# Minibinder edits against an Actinomycetes oxidized purine nucleoside triphosphate hydrolase

Target, oxidized purine nucleoside triphosphate hydrolase: MPLQSTCLCLLVRDGADGVREILLGHKKTGFGRGKIVALGGHVEPGESPAVAAAREVKEESGLLVAADALTESARITFLFPERPAWDMEVAVFSATDWTGEPAETAEIRPCWFPVTALPFDRMWDDGKRWLPRVLDGERLRAAFSYAADNETVAAATITPLT

Starting binder: SKKIGEVEIPYPLSDDFDYDKFRKQQKNPLYALLTMVALIALTGHIDTVIIEIGDKQYKVDIKKVKKEEMQLDGKEFPVLRVEIEITEL

A model of the two together, with the target as the first chain:
């Protein structure tokens, strides 16, 4: 399909109290500005989605993740009927091993969130429908179609990713 | 109740395919979703997908797939024409 090809990378660590944490970020510019999102971005021509995910993590946070250590956790299609130019396919990867500490950049301010208290009210409306399941170890293929307001999900399907 | 429909999946994709124009020509937003659902089913090697719209669920069954061509902006592009059956659950 001729959708924009994009990626996300879910970096997960054990927190000090035994509760896992996920690295998200406060988006400062561009698509999704003002929301809390996972690190990620566009897949460039000739680039695999895993390589794109590693590159974007480095650009947005300074963290170094080996592309061959990434595990694909989901493949998600987003449709925006009122804004078809926003339609995209997202390859979602997970990682538990990296080098460095996250640092704020011009595009995003990374922040750790406990997986038990995800900031869904600050995220895109789809996140609450798939992110907890991926964090629980499911591998998902999904499609979400947004309502005319471009803020709420109007239709959805989620199936296992095989 | 059951409804029979068809969707067209552009495949293989060429560099000059105008996705935005393709989407605008569909006129019914449901067709874009059903196109993606059909693609998910075909690439996942499954023939049935459940979709949620509002508080209702629908079963989408893949019935037939044919290779055909479509016209977009005066050009021909290859498509998979997918016959689907939609059943409200």
């Amino acid at each position: 399909m001729p959708l924009q090809s994009t990626c996300l990378c879910l970096l997960v660590r054990d927190g000090a109290d035994g509760v896992r944490e996920i690295l998200l970020g406060h988006k400062k510019t561009g698509f999704g500005r003002g929301k809390i999102v996972a690190l990620g971005g566009h897949v460039e021509p000739g680039e695999s989605p895993a390589v794109a995910a590693a590159r974007e993590v480095k650009e947005e946070s300074g963290l170094l993740v080996a592309a061959d250590a990434l595990t694909e956790s989901a493949r998600i299609t987003f449709l925006f009927p009122e804004r078809p130019a926003w339609d995209m396919e997202v390859a979602v990867f997970s990682a538990t091993d990296w080098t460095g500490e996250p640092a704020e950049t011009a595009e995003i301010r990374p922040c750790w969130f406990p997986v038990t208290a995800l900031p869904f009210d600050r995220m895109w409306d789809d996140g609450k429908r798939w992110l907890p399941r991926v964090l629980d170890g499911e591998r998902l293929r999904a499609a979400f179609s947004y309502a005319a307001d471009n803020e709420t999900v109007a239709a959805a399907t989620i199936t296992p990713l095989t | 109740s059951k409804k029979i429909g068809e969707v067209e999946i552009p495949y293989p994709l060429s560099d000059d395919f105008d996705y935005d124009k393709f989407r605008k020509q569909q006129k019914n937003p449901l067709y874009a979703l059903l196109t993606m659902v059909a693609l998910i089913a075909l690439t996942g090697h499954i023939d049935t997908v459940i979709i949620e719209i509002g508080d209702k669920q629908y079963k989408v069954d893949i019935k037939k797939v044919k290779k055909e061509e479509m016209q977009l902006d005066g050009k021909e592009f290859p498509v998979l024409r997918v016959e689907i059956e939609i059943t409200e659950l």

All structures were predicted, and each effect on binding was computed from the modelled interface rather than measured.

## The helices and the pairing strand

Round 1 changed binder Gly44 to Glu, in the second helix, and computed binding went up. Glycine had only grazed target Thr162, whereas glutamate formed a salt bridge with target Arg141. Supplying that arginine with an opposite charge probably explained the gain, although contacts also shifted elsewhere. The edit was kept.

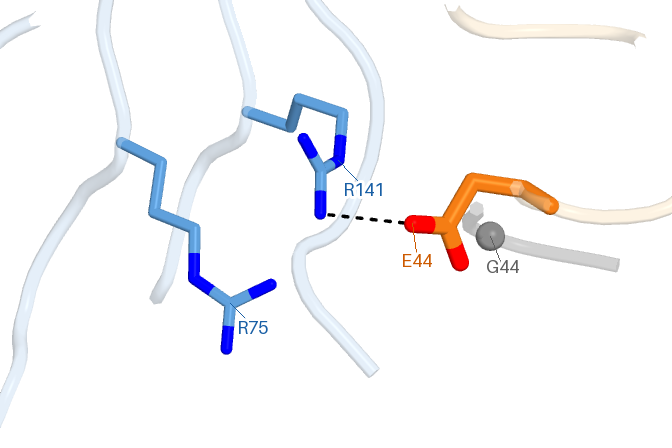
Gly44 to Glu near target Arg75 and Arg141, with the old side chain gray, the new one orange and target residues blue. These views use one predicted model apiece and draw its polar contacts as dashes; a bond that most other predictions lack is treated as absent in the text.

Round 2 combined Leu33 to Ile in the second helix with Ile51 to Lys and Glu52 to Asp in the second strand. Computed binding fell sharply, and the edits were dropped. Leu33 had rested against target Ala143, Ser145, Ala155 and Ala156, Ile51 had brushed target Ala156 and Thr157, and Glu52 had paired backbones with that Ala156. The variant could not be placed reliably on the target, so its contacts offered no explanation.

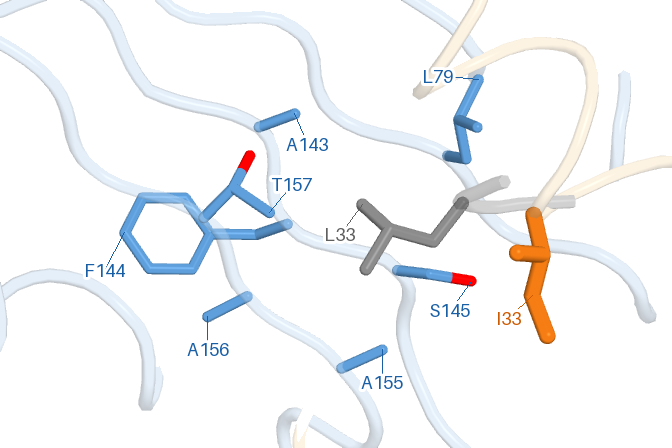
Leu33 to Ile, with target residues including Ala143, Ser145, Ala155 and Ala156.

In round 3, Arg23 to Phe in the first helix was predicted to impair binding and was discarded. Arginine had lain against target Pro84 and formed a salt bridge with target Asp87. Phenylalanine touched target Met1 instead, which apparently did not make up for leaving a site suited to a long, positive side chain.

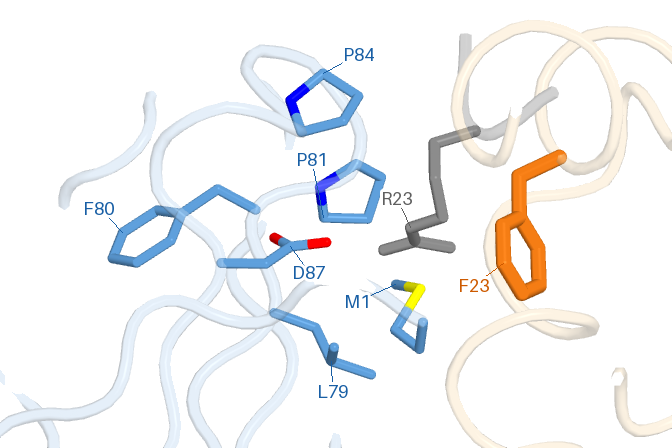
Arg23 to Phe near target Met1, Pro84 and Asp87.

Round 4 made the loop edits Ser14 to Phe and Asn28 to Ser, along with Leu33 to Phe. Computed binding rose greatly, and this became the best design so far. Neither loop position held a consistent contact before or after. Phe33 kept leucine's partners and also reached target Thr157, while binder Phe22 met target Leu79 and binder Glu44 hydrogen-bonded to the backbone of target Thr162. A broad ring plausibly covered the small side chains of this strand surface better, though its contribution was not isolated.

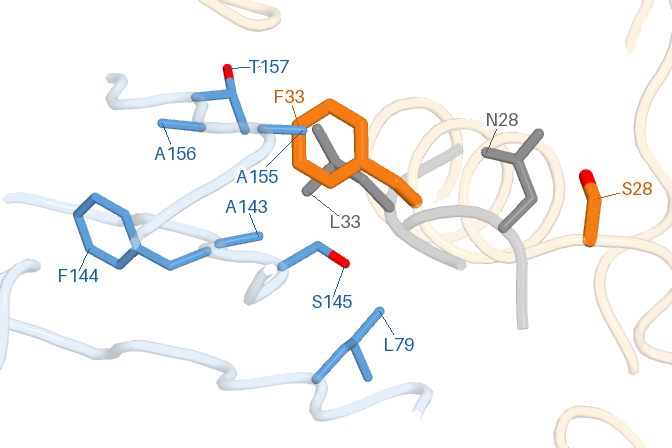
Leu33 to Phe and Asn28 to Ser, with target Ala143, Ser145, Ala155 and Thr157 among the residues drawn.

Round 5 tried Ile46 to Leu, in the loop after the second helix, and computed binding held steady. Both side chains leaned on target Thr159, suggesting that the position of the branch mattered little. Ile46 stayed.

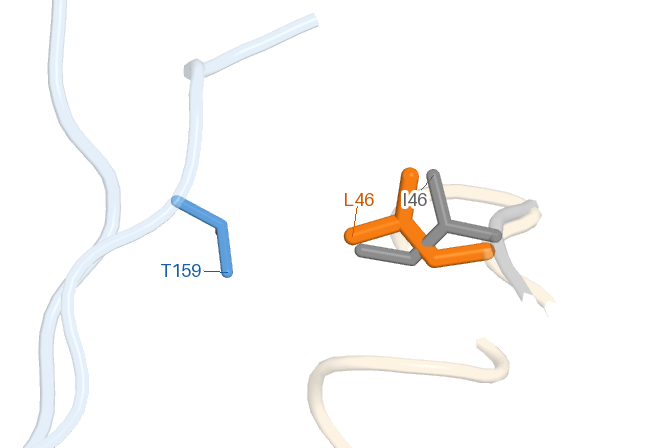
Ile46 to Leu beside target Thr159.

## The second helix and its surroundings

Round 6 brought together Met36 to Val, Thr43 to Glu, Gly54 to Asn and Phe77 to Tyr, with little change in computed binding. Val36 added target Met1 and Leu79 to methionine's contact with target Thr77. Glu43 turned a glancing contact with target Arg141 into a salt bridge, but sat near the like charge of target Glu89. Asn54 preserved a backbone hydrogen bond with target Ala154, and binder position 77 stayed off the interface. None was adopted.

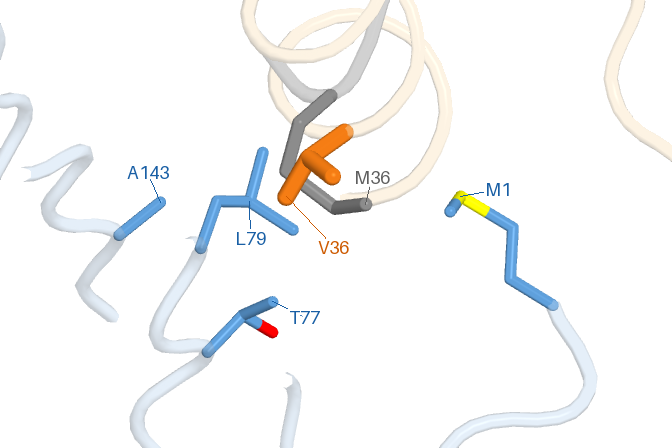
Met36 to Val near target Met1, Thr77, Leu79 and Ala143.

Round 7 repeated Met36 to Val, Thr43 to Glu and Gly54 to Asn alone; computed binding again stayed level, and they were set aside. Val36 touched target Thr77 and Leu79, and Glu43 bridged to target Arg141 without the close approach to target Glu89. That repulsion was therefore unlikely to have masked a benefit in round 6.

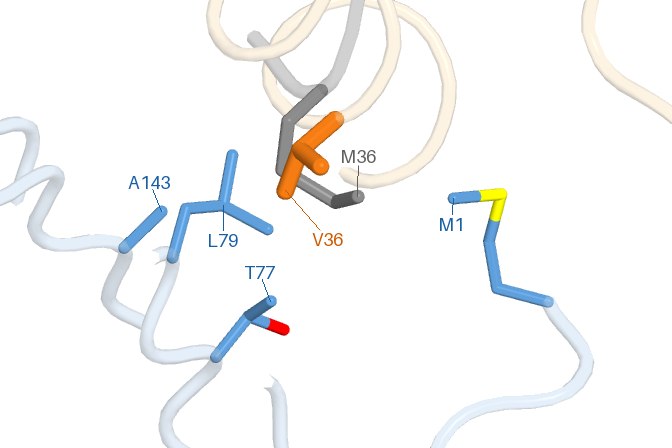
Met36 to Val, with target Met1, Thr77, Leu79 and Ala143 drawn.

In round 8, Ala32 to Lys, Ile40 to Val and Glu52 to Gln lowered computed binding and were not kept. Lys32 pressed against target Leu79, which alanine had only skimmed, and formed a salt bridge with target Asp87. Meanwhile, binder Tyr19 lost its contacts with target Leu3 and Asp87, including a hydrogen bond. Val40 still met target Arg141, and Gln52 retained its backbone pairing but gave up a salt bridge with target Arg129. Lysine may have competed with the tyrosine, though the cost could not be assigned to one edit.

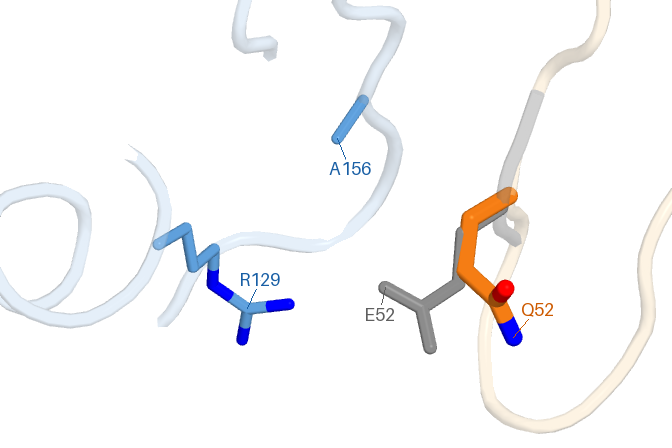
Glu52 to Gln near target Arg129 and Ala156.

Round 9 changed Met36 to Asn, Val37 to Leu, Glu44 to Thr and Val49 to Asn, and computed binding dropped steeply. Thr44 still touched target Arg141, but the salt bridge and the hydrogen bonds to target Thr162 were gone. Asn49 loosened valine's contact with target Thr159, Asn36 put a polar amide against target Thr77 and Leu79, and Leu37 stayed on target Thr157. Binder Tyr19 again let go of target Leu3 and Asp87. Losing the charge at 44 and nonpolar character at 36 and 49 could each have contributed. The set was rejected.

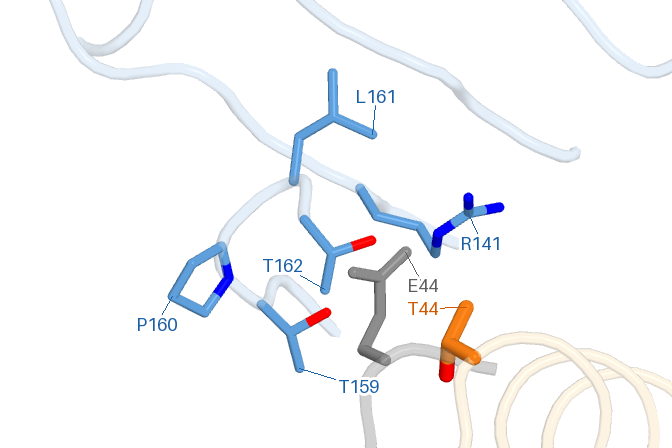
Glu44 to Thr near target Arg141, Thr159, Leu161 and Thr162.

Round 10 introduced Ala32 to Leu, Ile53 to Val, Glu68 to Asp and Glu88 to Lys. Together they were predicted to improve binding, and all were carried forward. Leu32 settled against target Leu79, a nonpolar match without the charge lysine had brought. Val53, like isoleucine, only brushed target Ala154 and Ala155, and positions 68 and 88 made no lasting contact. Elsewhere, binder Phe14 reached target Leu3, and binder Asp18 and Tyr19 hydrogen-bonded to the backbone of target Met1. Leu32 seemed the likeliest contributor but was not tested alone.

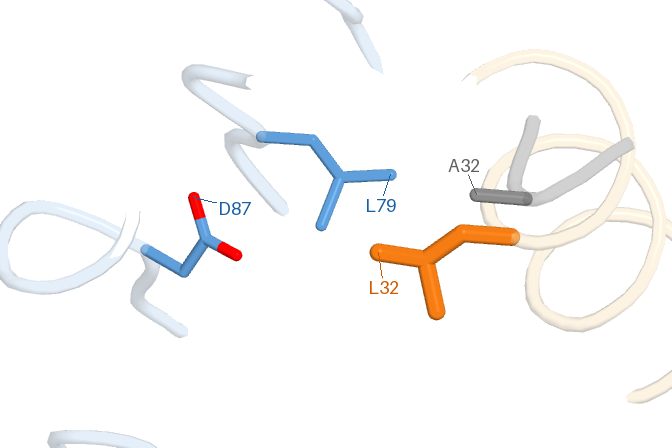
Ala32 to Leu beside target Leu79 and Asp87.

## The strands and the interface rim

Round 11 paired Asp20 to Asn in the first helix with Val49 to Ile, Ile50 to Thr and Glu52 to Gln in the second strand. Computed binding scarcely moved, so none was retained. Asn20 left target Met1 and grazed target Pro84, while position 49 shifted from target Thr157 to Thr159. Thr50 and Gln52 kept their backbone hydrogen bonds to target Thr157 and Ala156, which presumably depended little on these side chains. Glu52 had no salt bridge to lose in the best design so far.

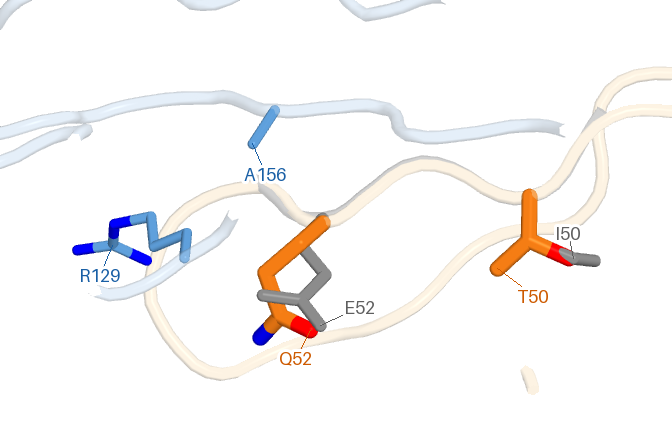
Glu52 to Gln and Ile50 to Thr, with target Arg129 and Ala156.

Round 12 tested Thr43 to Glu by itself, without a clear effect on computed binding. The salt bridge with target Arg141 formed again, while binder contacts around target residues 1 to 3 rearranged. With binder Glu44 already engaging that arginine, another acid probably had little to add. Thr43 remained.

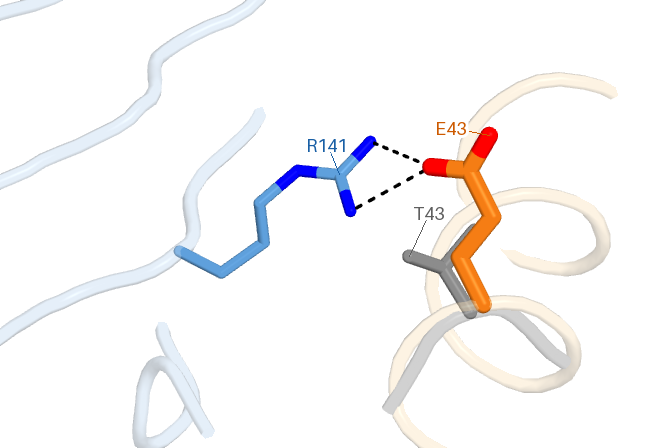
Thr43 to Glu beside target Arg141.

For round 13, Glu69 to Thr in the third strand left computed binding essentially unchanged. Neither side chain engaged the target, and the only loss, between binder Phe14 and target Leu3, appeared to cost little. The edit was not kept.

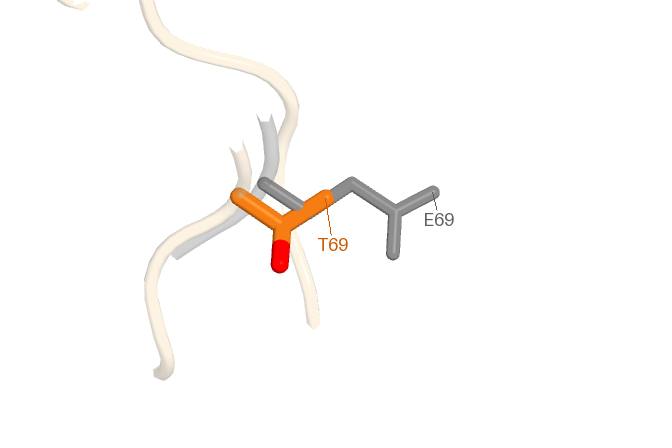
Glu69 to Thr, with no target residue near enough to draw.

Round 14 combined Ser1 to Asn, Thr43 to Glu and Gly54 to Asn. Computed binding was about the same, and the set was dropped. Binder position 1 stayed clear of the target, Glu43 bridged to target Arg141, and Asn54 kept its backbone bond to target Ala154. The rearrangement seen in round 12 recurred, suggesting that several arrangements around the start of the target chain served similarly well.

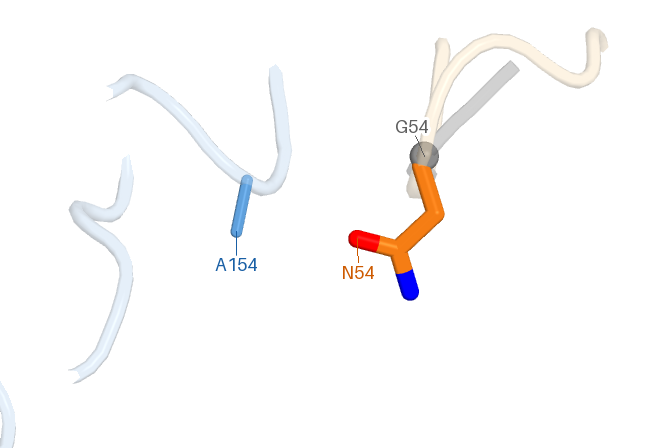
Gly54 to Asn beside target Ala154.

## The loops and nearby helix positions

Round 15 changed Phe14 to Tyr, Arg23 to Leu, Glu44 to Asp and Val49 to Ser. Computed binding went down, and the edits were discarded. Asp44 kept the salt bridge with target Arg141 but lost target Leu161 and the hydrogen bonds to target Thr162, probably because it was shorter. Tyr14 left target Leu3, Leu23 left target Pro84 and only skimmed target Asp87, and Ser49 weakened the contact with target Thr157. Every edited position gave something up, so the decline may have been shared.

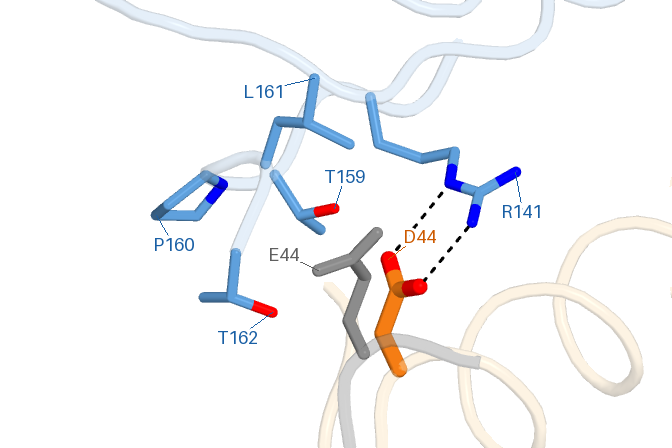
Glu44 to Asp near target Arg141, Thr159, Leu161 and Thr162.

Round 16 isolated Gly54 to Asn, which made no appreciable difference to computed binding. Both residues bonded to target Ala154 through the backbone, and the added side chain found no new partner. Gly54 stayed.

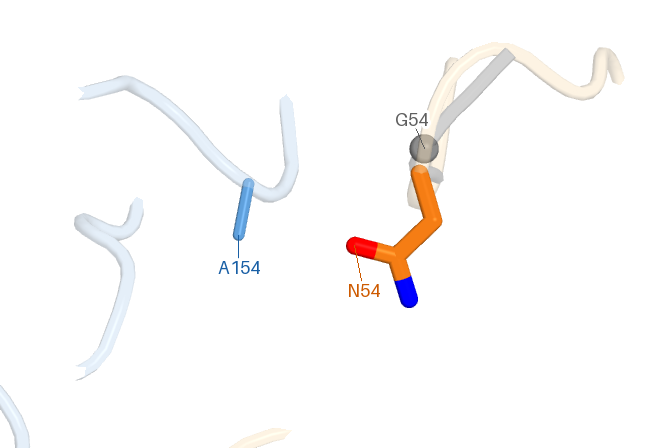
Gly54 to Asn, with target Ala154 drawn.

In round 17, Asp20 to Ser left computed binding much as it was. Aspartate's contact with target Met1 gave way to a backbone hydrogen bond with the same residue, and binder Arg23 regained its salt bridge with target Asp87. The contacts did not explain why these brought no gain. Asp20 was retained.

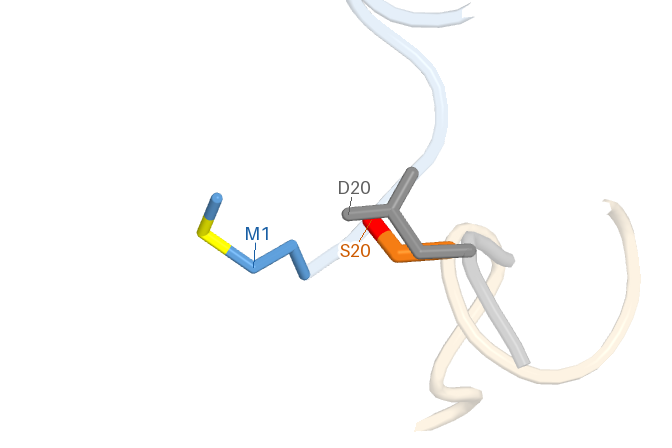
Asp20 to Ser beside target Met1.

## What the target favors

The best design overall came from round 10 and carried the edits of rounds 1, 4 and 10. Its modelled interface was confident, and its computed binding was far above that of the starting binder.

Final binder: SKKIGEVEIPYPLFDDFDYDKFRKQQKSPLYLFLTMVALIALTEHIDTVIIEVGDKQYKVDIKKVKKDEMQLDGKEFPVLRVEIEITKL

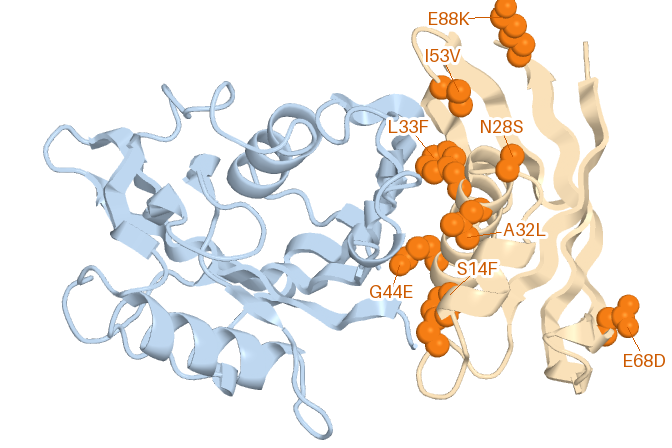
The final complex, with the target pale blue, the binder pale orange and side chains that differ from the start as orange spheres.

The predictions favored a nonpolar face on the binder's second helix: Phe33 across target Ala143, Ser145 and Ala155 to Thr157, Leu32 against target Leu79, and Met or Val at 36 over target Thr77 and Leu79. Binder Ile40 and Glu44 engaged target Arg141. Glutamate at 44, the only gain from a single edit, offered both negative charge and enough reach for target Thr162, while a further acid at 43 added nothing clear.

Binder residues 50, 52 and 54 held the target's strand from Ala154 to Thr157 through backbone hydrogen bonds and tolerated some side-chain changes. Branched nonpolar residues suited binder positions 46, 49 and 51, near target Thr157 and Thr159. In the first helix, the models favored Tyr19 against target Leu3 and Asp87, and Arg23 beside target Pro84.

The predictions argued against replacing Arg23 with a nonpolar residue. Less certainly, since these edits came in groups, they also disfavored shortening Glu44, lysine at 32, polar residues at 36 or 49, and the combination of Ile33, Lys51 and Asp52.